The starting design was an antibody Fv modelled against a DUF3826 domain-containing protein from Bacteroides acidifaciens, where it sat across two helices and their adjoining loops.

Target sequence: MKGLRRVLTEEQIEQILDKYTVGKVAFTLKGYQAIVPNMTEEETAFVLEQLKLAREQAIDYKNMKQISAVFEIYKTKCEQYFNEHGRNWRQMFKDYVNKRNAEKKAQGKKK

Starting design: VH: EVQLVESGGGLVQPGGSLRLSCAASGFTFNNYQMHWVRQAPGKGLEWVAYISTNNGKIYYADSVKGRFTISADTSKNTAYLQMNSLRAEDTAVYYCARHGRGSYYSGKYDDYWGQGTLVTVSS VL: DIQMTQSPSSLSASVGDRVTITCRASQSIISMVAWYQQKPGKAPKLLIYSASRLESGVPSRFSGSRSGTDFTLTISSLQPEDFATYYCQQYLSPRFTFGQGTKVEIK

Folding the sequences together gives this model.
């Protein structure tokens, strides 16, 4: 990563990292946006910063188990952030799961 | 309408104790973050303590940790600040405030303050 | 703790002047800065949150901006009711640190 920062813009570095991690930042952010109701720009910026730090740290690991372990650390930081700033992570996640299950039942009734 | 009313301020000697109350109305108390913020005469604002009524997290400023205790009673819609081992430098107007969002579903930043209650620590 | 270094400590200005107040955070706080106005004998009033978002009911002459860890409150054309003390506050950490304040006085 150090050599890349000497010759590339931050935008160019972002594109390389995103490709190398198979879009995991964008995918994971989409998950947070589905769980957090009325997710704000401020909350999005915090989560993106954590996911980008996770991606940079994960680039040095060789397997998906190690990569996932790095992302879990930053997932914990995001959950603490939400709980410290007026959200309730456990309840939001429970509500998300219940909504998804209700949607699956409605689709199954049509079939 | 949202209202926060502080009470329990007064004159106390160094080493003494005082309990401040922050009575809340106009919202469901069990889903909010409550703060105490103080202001010494002629001085700036100093954050003192935080409690989340939805997850129980509590934080203190280093200047009061171990001496002050924040709590909340959702059945009375009231937050408290128990102040022990008071010192002259604790002399201030104490505000209670609701910062951040009003519920865990809200994307809206909320900010409500009481009018403050004066605590004077003097011999 | 995240320190908020606010400057100037005071300034004198006339009605109609452009006023700029700054805060520097001791570490990254993203955009998690609030700006408060306080008049004598009153509780603080929120003006700006998320570094640049105007609170409901706050006049559009107030604006906020961020450059890295440097944050700015600007009053584009000072009005008589704007003579007050202004505080920045970081709220990334639950230890919601305030700047030292800036008193805006009539010249």
């Amino acid at each position: 990563m150090k050599g890349l920062r000497r010759v590339l813009t931050e935008e160019q570095i972002e594109q390389i990292l995103d490709k190398y991690t198979v879009g995991k930042v964008a995918f994971t952010l989409k998950g947070y946006q589905a769980i957090v109701p009325n997710m704000t720009e401020e909350e999005t910026a915090f989560v993106l910063e954590q996911l980008k730090l996770a991606r940079e740290q994960a680039i040095d690991y060789k397997n998906m188990k190690q990569i996932s372990a790095v992302f879990e650390i930053y997932k914990t930081k995001c959950e603490q952030y939400f709980n410290e700033h007026g959200r309730n992570w456990r309840q939001m996640f429970k509500d998300y799961v219940n909504k998804r299950n209700a949607e699956k039942k409605a689709q199954g009734k049509k079939k | 309408e949202v209202q926060l009313v502080e009470s329990g301020g007064g004159l106390v000697q160094p080493g003494g104790s005082l309990r401040l109350s922050c009575a809340a109305s106009g919202f469901t108390f069990n889903n909010y973050q409550m703060h105490w913020v103080r202001q010494a005469p002629g001085k700036g604002l100093e954050w003192v303590a935080y409690i989340s009524t939805n997850n129980g997290k509590i934080y203190y400023a280093d200047s009061v940790k171990g001496r002050f205790t924040i709590s909340a009673d959702t059945s009375k819609n009231t937050a408290y600040l128990q102040m022990n081992s008071l010192r002259a430098e604790d002399t201030a107007v104490y505000y209670c405030a609701r910062h951040g969002r009003g519920s865990y579903y809200s994307g809206k930043y909320d900010d409500y303050w009481g009018q403050g209650t004066l605590v004077t620590v003097s011999s | 703790d995240i320190q908020m270094t606010q400057s100037p400590s005071s300034l004198s200005a006339s009605v109609g002047d452009r006023v700029t107040i700054t805060c520097r955070a001791s570490q990254s706080i993203i955009s998690m800065v609030a700006w408060y106005q306080q008049k004598p004998g009153k509780a603080p009033k929120l003006l700006i949150y998320s570094a640049s978002r105007l609170e409901s009911g706050v006049p559009s002459r107030f604006s906020g901006s961020r450059s890295g860890t440097d944050f700015t409150l600007t009053i584009s054309s000072l009005q008589p009711e704007d003579f007050a003390t202004y505080y920045c506050q970081q709220y990334l950490s639950p230890r919601f640190t305030f700047g030292q304040g800036t008193k805006v006085e009539i010249k």

Binder residues carry the prefix VH or VL and are numbered sequentially along each chain; residues without a prefix belong to the target. Every structure and effect reported here rests on a computed prediction of the interface, and none was measured.

VH lay mainly along the stretch from N83 to N88, making hydrogen bonds to its backbone, while CDR-H3 also reached P37, N38 and D95. VL covered F46 and Y81 with nonpolar side chains and made polar contacts with E41, E42 and H85. Each step mutated the best design so far, called the baseline, and was compared with it.

Step 1 was VH S106→W / VL S50→G. The VH serine had bonded to R87 through its backbone, and the VL serine had hydrogen-bonded to E42. The pair was predicted to make a looser binder and was dropped. No reliable pose emerged, so the added bulk and the missing hydroxyl both remained possible causes.

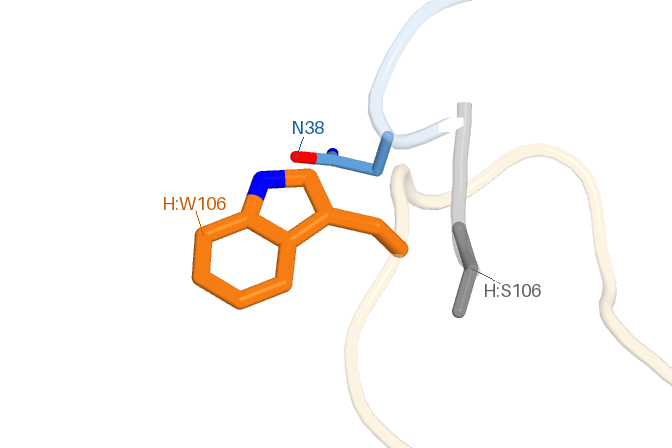
VH S106→W near N38, overlaid on the baseline pose, with the old side chain gray, the new one orange and target residues blue. Dashes in these pictures mark polar contacts in a single prediction; only those that persist from model to model count as bonds in the text.

Step 2, VH N30→S, changed a CDR-H1 residue that had no lasting contact with the target. Predicted affinity stayed about level, and the baseline was kept. The serine made no stable contact either, consistent with a position outside the interface.

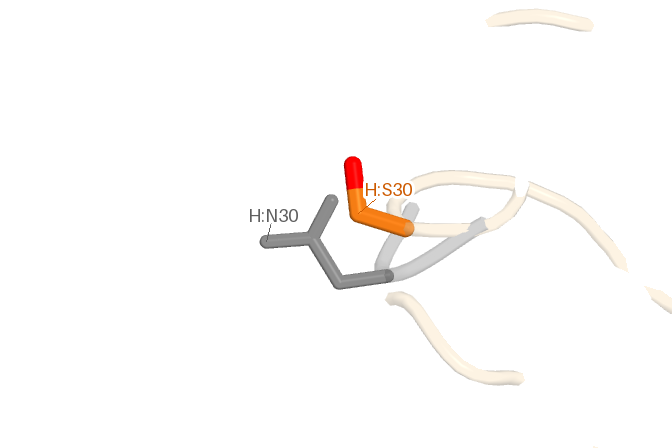
VH N30→S, with no target residue close enough to draw.

Step 3, VL Y91→P, replaced a CDR-L3 tyrosine that lay against E42, hydrogen-bonded to it and made a backbone bond to H85. Computed affinity decreased, and the tyrosine stayed. The variant could not be placed with confidence. Proline removes the phenol ring and constrains the backbone, and either change may have unsettled the loop.

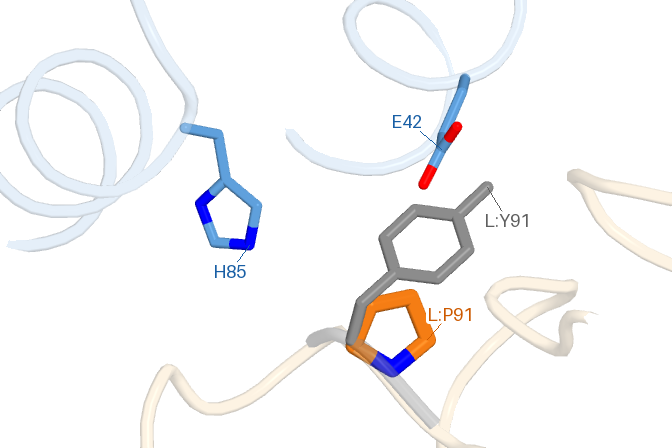
VL Y91→P beside E42 and H85.

Step 4, VL F96→W, enlarged a CDR-L3 aromatic residue that did not consistently reach the target. The modelled binder appeared to bind more tightly and became the baseline. The tryptophan also lacked a stable contact, and VH Y59 stopped packing against E84, so the contacts did not explain the gain. Better support of the binding loops was one possibility.

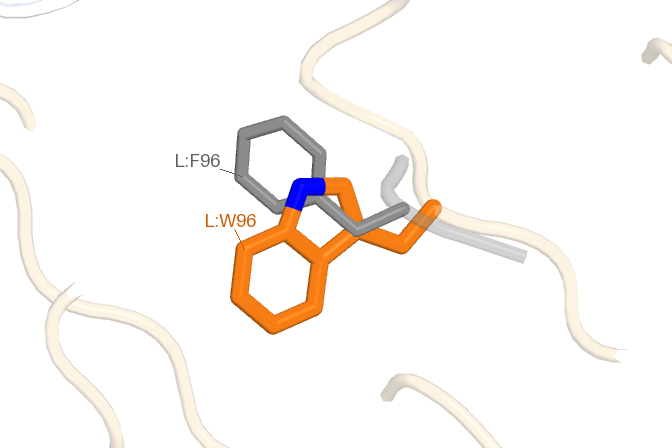
VL F96→W, with no target residue within drawing distance.

Step 5 combined VH Q33→Y / VH Y59→F. The glutamine had hydrogen-bonded to the G86 backbone, and the tyrosine to E84. The predicted outcome for target engagement was a large loss, and neither mutation was kept. The pose was uncertain, but a ring at VH 33 might have crowded the target loop, and phenylalanine lacks the hydroxyl to bond with E84.

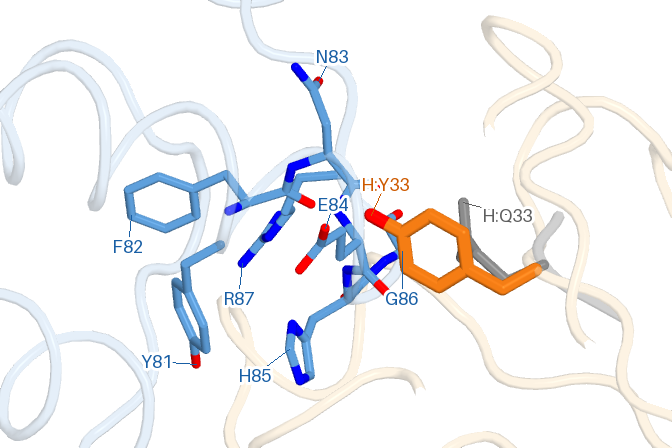
VH Q33→Y overlaid on the baseline pose, beside Y81 through R87.

Step 6, VL P94→D, altered a CDR-L3 proline that rested against E84. Relative to the baseline, computed binding suffered a large loss, so the proline remained. No dependable pose was obtained. A carboxylate next to E84 would probably be repelled, and the loop may also have missed a nonpolar residue here.

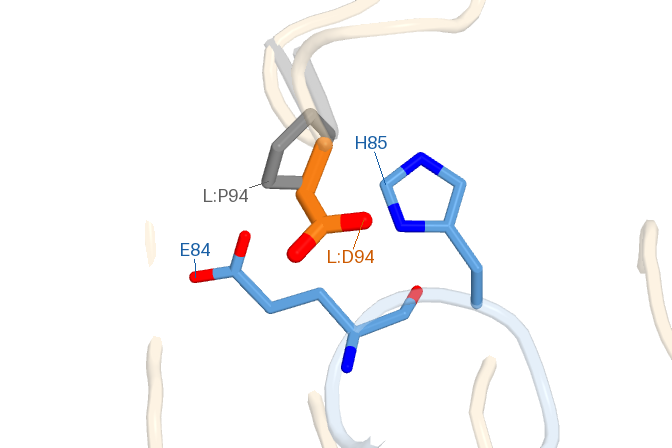
VL P94→D overlaid on the baseline pose, near E84 and H85.

Step 7, VH Y105→S, shortened a CDR-H3 residue that touched P37, hydrogen-bonded to D95 and bonded to N38 through its backbone. The binder was predicted to be neither tighter nor looser, and the baseline stood. Serine kept the P37 and N38 contacts but lost D95, suggesting that the ring and its hydrogen bond added little.

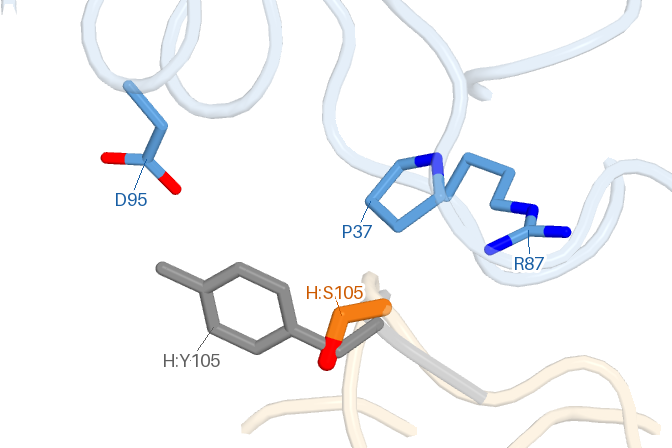
VH Y105→S with P37, R87 and D95.

Step 8 was VH R101→N / VL M32→Y. The arginine had formed a salt bridge with E43 and lain against G86 and the like-charged R87; the methionine had contacted E42, F46 and Y81. Predicted affinity sank far below the baseline, and the pair was discarded. With no trustworthy pose, the cause was unresolved, although a tyrosine hydroxyl might have fitted poorly against the aromatic patch.

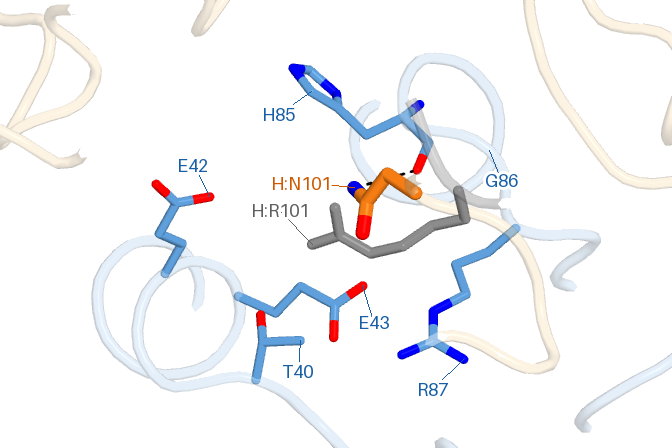
VH R101→N among T40, E42, E43, H85, G86 and R87.

Step 9, VH Y105→D / VL Y91→K, put charges in place of two tyrosines, the first contacting P37, N38 and D95 and the second E42 and H85. Computed affinity decreased, and both tyrosines stayed. The aspartate held no contact, and the lysine kept only the backbone bond to H85. VH Y109 met E42, but VH R101 stopped packing against G86 and VH Y104 left R87. Repulsion from D95 or loss of the VL ring could have been responsible.

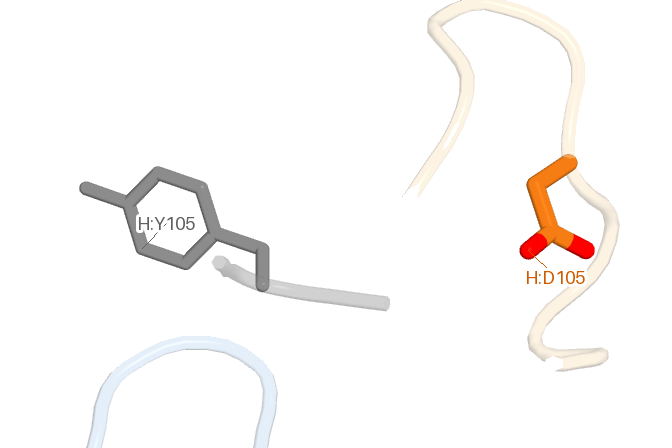
VH Y105→D, with the old binder laid onto the new pose and no target residue close enough to draw.

Step 10 introduced VH Y59→L / VH S103→G / VH Y105→F / VH Y109→I. VH Y59 had bonded to E84, and VH Y105 had contacted P37, N38 and D95, while VH S103 and VH Y109 only grazed G86 and E42, respectively. The modelled binder appeared to bind far less tightly and was set aside. Its placement was uncertain. As in step 5, the VH Y59 hydroxyl was gone, but neither step isolated its contribution.

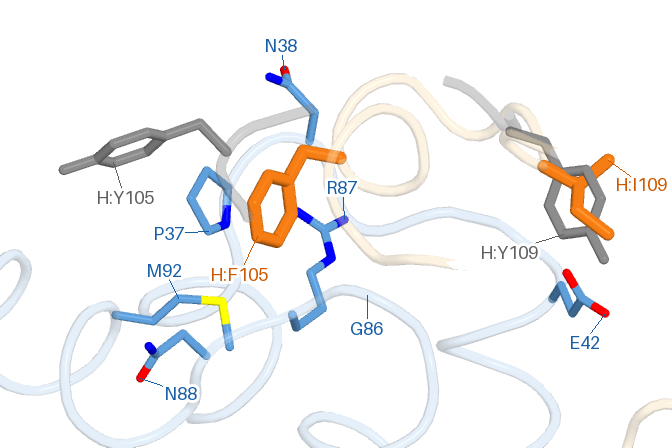
VH Y105→F / VH Y109→I overlaid on the baseline pose, near P37, N38, E42, G86 through N88, and M92.

Step 11, VL R53→P / VL P94→I, replaced a CDR-L2 arginine paired with E41 and the proline resting on E84. The predicted outcome was essentially no change, and the baseline was retained. The salt bridge disappeared, and the isoleucine settled against H85. Either both mutations were tolerated or their effects offset each other.

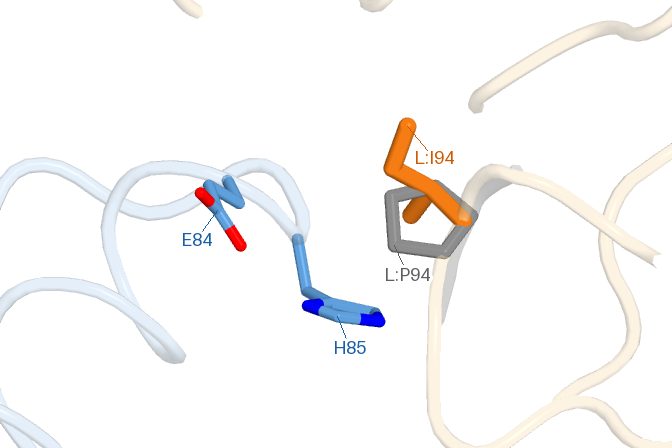
VL P94→I near E84 and H85, with the old binder laid onto the new pose.

Step 12, VH Y105→N, returned to the tyrosine that contacted P37, N38 and D95. The computed result was a wash, leaving the baseline in place. Asparagine kept only the P37 contact, and VH Y50 gained packing against E84. Together with step 7, this suggested that the position accepted smaller, uncharged polar residues.

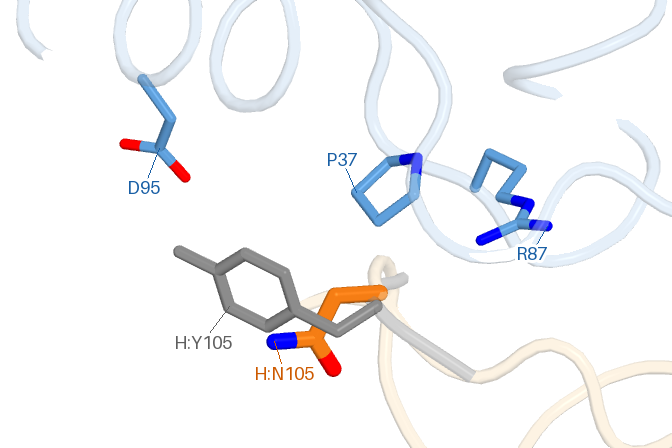
VH Y105→N with P37, R87 and D95.

Step 13 made two CDR-H2 mutations, VH S52→N / VH K57→L. The serine had only brushed N83, and the lysine had no persistent contact. The pair was predicted to make a tighter binder and was carried forward. The asparagine hydrogen-bonded to the backbone of N83 and R87 and lay against G86, while the leucine covered E84. Nearby, VH N54 switched its bond from the R87 backbone to that of G86, and CDR-H3 gave up some contacts with both. The longer amide probably reached backbone groups that serine could not, although its share of the gain was not isolated.

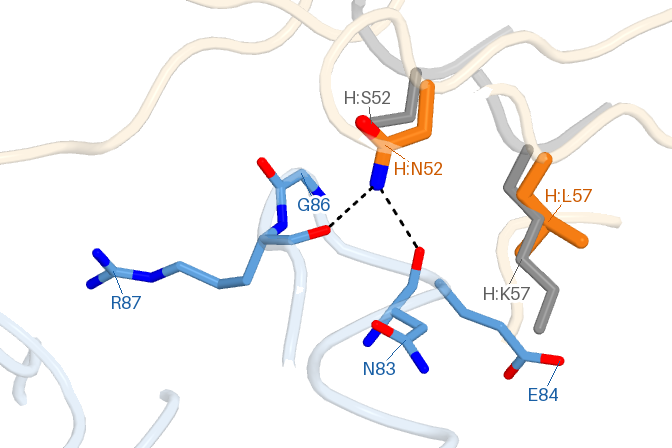
VH S52→N / VH K57→L near N83, E84, G86 and R87, with the old binder laid onto the new pose.

Step 14 was VH R101→G / VH G102→K / VH G107→N / VL M32→F. By then the arginine merely sat near the like-charged R87. VH G102 had no stable contact, VH G107 skimmed T40, and the methionine lay against E42, F46 and Y81. Predicted affinity rose, and this variant became the baseline. The lysine packed against E41 and formed a salt bridge with it, while its backbone bonded to E41 and E42. Phenylalanine kept the methionine's partners, VH G101 grazed E42, and VH N107 held no contact. VH Y104 moved onto T40 and E41, and VL Y91 lost E42. Moving a positive charge from beside R87 to the acidic helix plausibly helped, as might the aromatic packing, but credit belonged to the set.

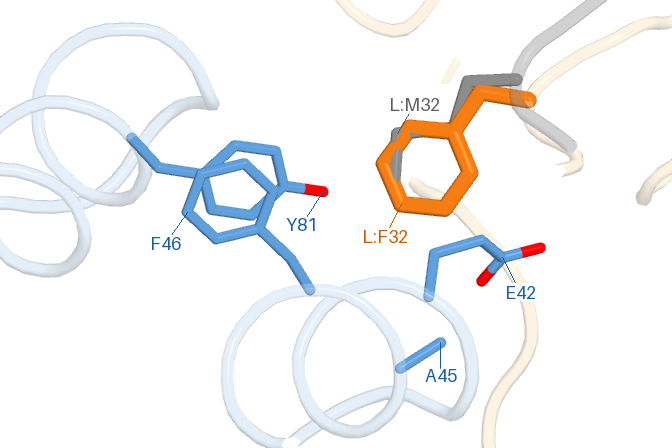
VL M32→F with E42, A45, F46 and Y81.

Step 15, VH L57→I, exchanged the leucine lying on E84 for its isomer. Computed affinity roughly matched the baseline, which kept leucine. Isoleucine leaned on N83 instead, suggesting that either branched side chain could serve there.

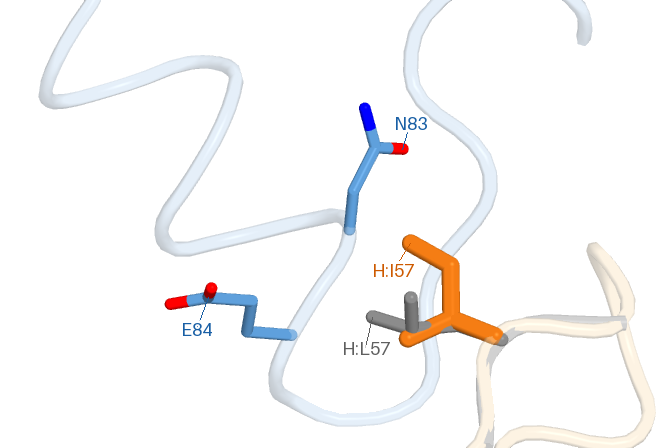
VH L57→I beside N83 and E84.

Step 16 combined VH L57→N / VL I30→L / VL R53→K / VL P94→V. VH L57 and VL P94 had both rested on E84, VL I30 had touched F46 and E49, and VL R53 had paired with E41. The modelled binder appeared to bind much less tightly and was not kept. VL L30 and VL K53 preserved the old contacts, the asparagine bonded to the N83 backbone, and the valine shifted to H85. VL Y91 regained E42, but VH Y50 lost its E84 packing and G86 bond, and VH N52 lost its R87 bond. Reduced packing around E84 was a plausible cause, though no single mutation could be blamed.

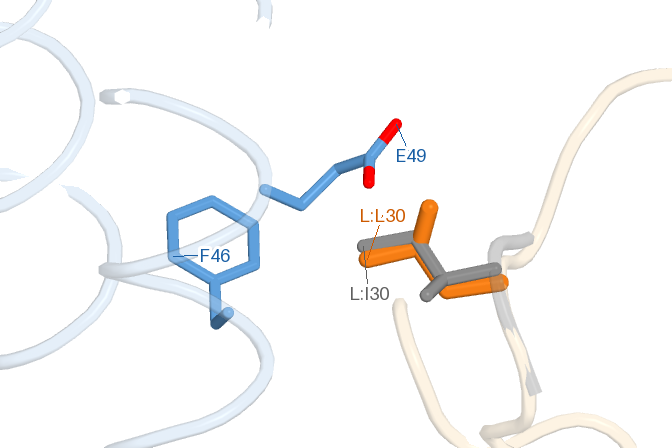
VL I30→L against F46 and E49.

Step 17, VL R53→Y / VL L92→V, replaced the arginine paired with E41 and a leucine that contacted F46 and Y81 and made a backbone bond to H85. The predicted outcome for engagement was a loss, and the baseline stood. The tyrosine made no lasting contact, and the valine kept F46 and H85 but no longer reached Y81. VH K102 lost its E41 salt bridge and packing and its E42 bond, although VL Y91 recovered E42. Losing both salt bridges to E41, the shorter side chain at VL 92, or both may have accounted for the decline.

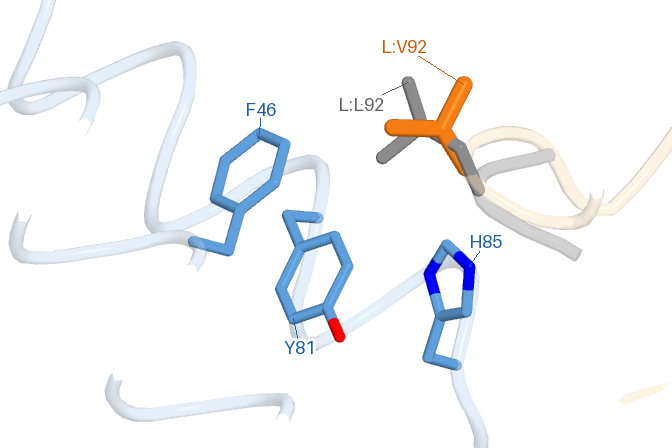
VL L92→V with F46, Y81 and H85.

The best design overall came from step 14 and was predicted to bind far better than the start. It carried VH S52→N / VH K57→L / VH R101→G / VH G102→K / VH G107→N / VL M32→F / VL F96→W.

Final design: VH: EVQLVESGGGLVQPGGSLRLSCAASGFTFNNYQMHWVRQAPGKGLEWVAYINTNNGLIYYADSVKGRFTISADTSKNTAYLQMNSLRAEDTAVYYCARHGGKSYYSNKYDDYWGQGTLVTVSS VL: DIQMTQSPSSLSASVGDRVTITCRASQSIISFVAWYQQKPGKAPKLLIYSASRLESGVPSRFSGSRSGTDFTLTISSLQPEDFATYYCQQYLSPRWTFGQGTKVEIK

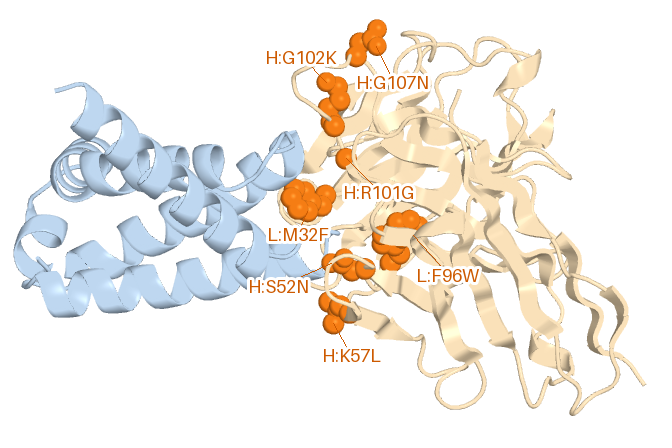
The final complex, with the target pale blue, the binder pale orange and side chains that differ from the start as orange spheres.

Overall, the predictions favored a binder that matched three surfaces. The exposed backbone from N83 to N88 suited hydrogen-bonding side chains, supplied by VH Q33, VH Y50, VH N52, VH N54 and VH N55, with VH L57, VH Y59 and VL P94 packed around E84. The F46 and Y81 patch suited nonpolar residues, namely VL I30, VL F32 and VL L92. The acidic E41 and E42 suited positive charges and hydrogen-bond donors, provided by VH K102, VL R53 and VL S50. Tryptophan was favored at VL 96 without a stable target contact, while VH 30 and VH 105 tolerated small, uncharged polar replacements.

The clearest things to avoid were aspartate at VL 94, beside E84, and proline at VL 91. Less certainly, because they came only in combination, the predictions disfavored removing the VH Y59 hydroxyl, shortening VL L92, and placing tyrosine at VH 33 or VL 32.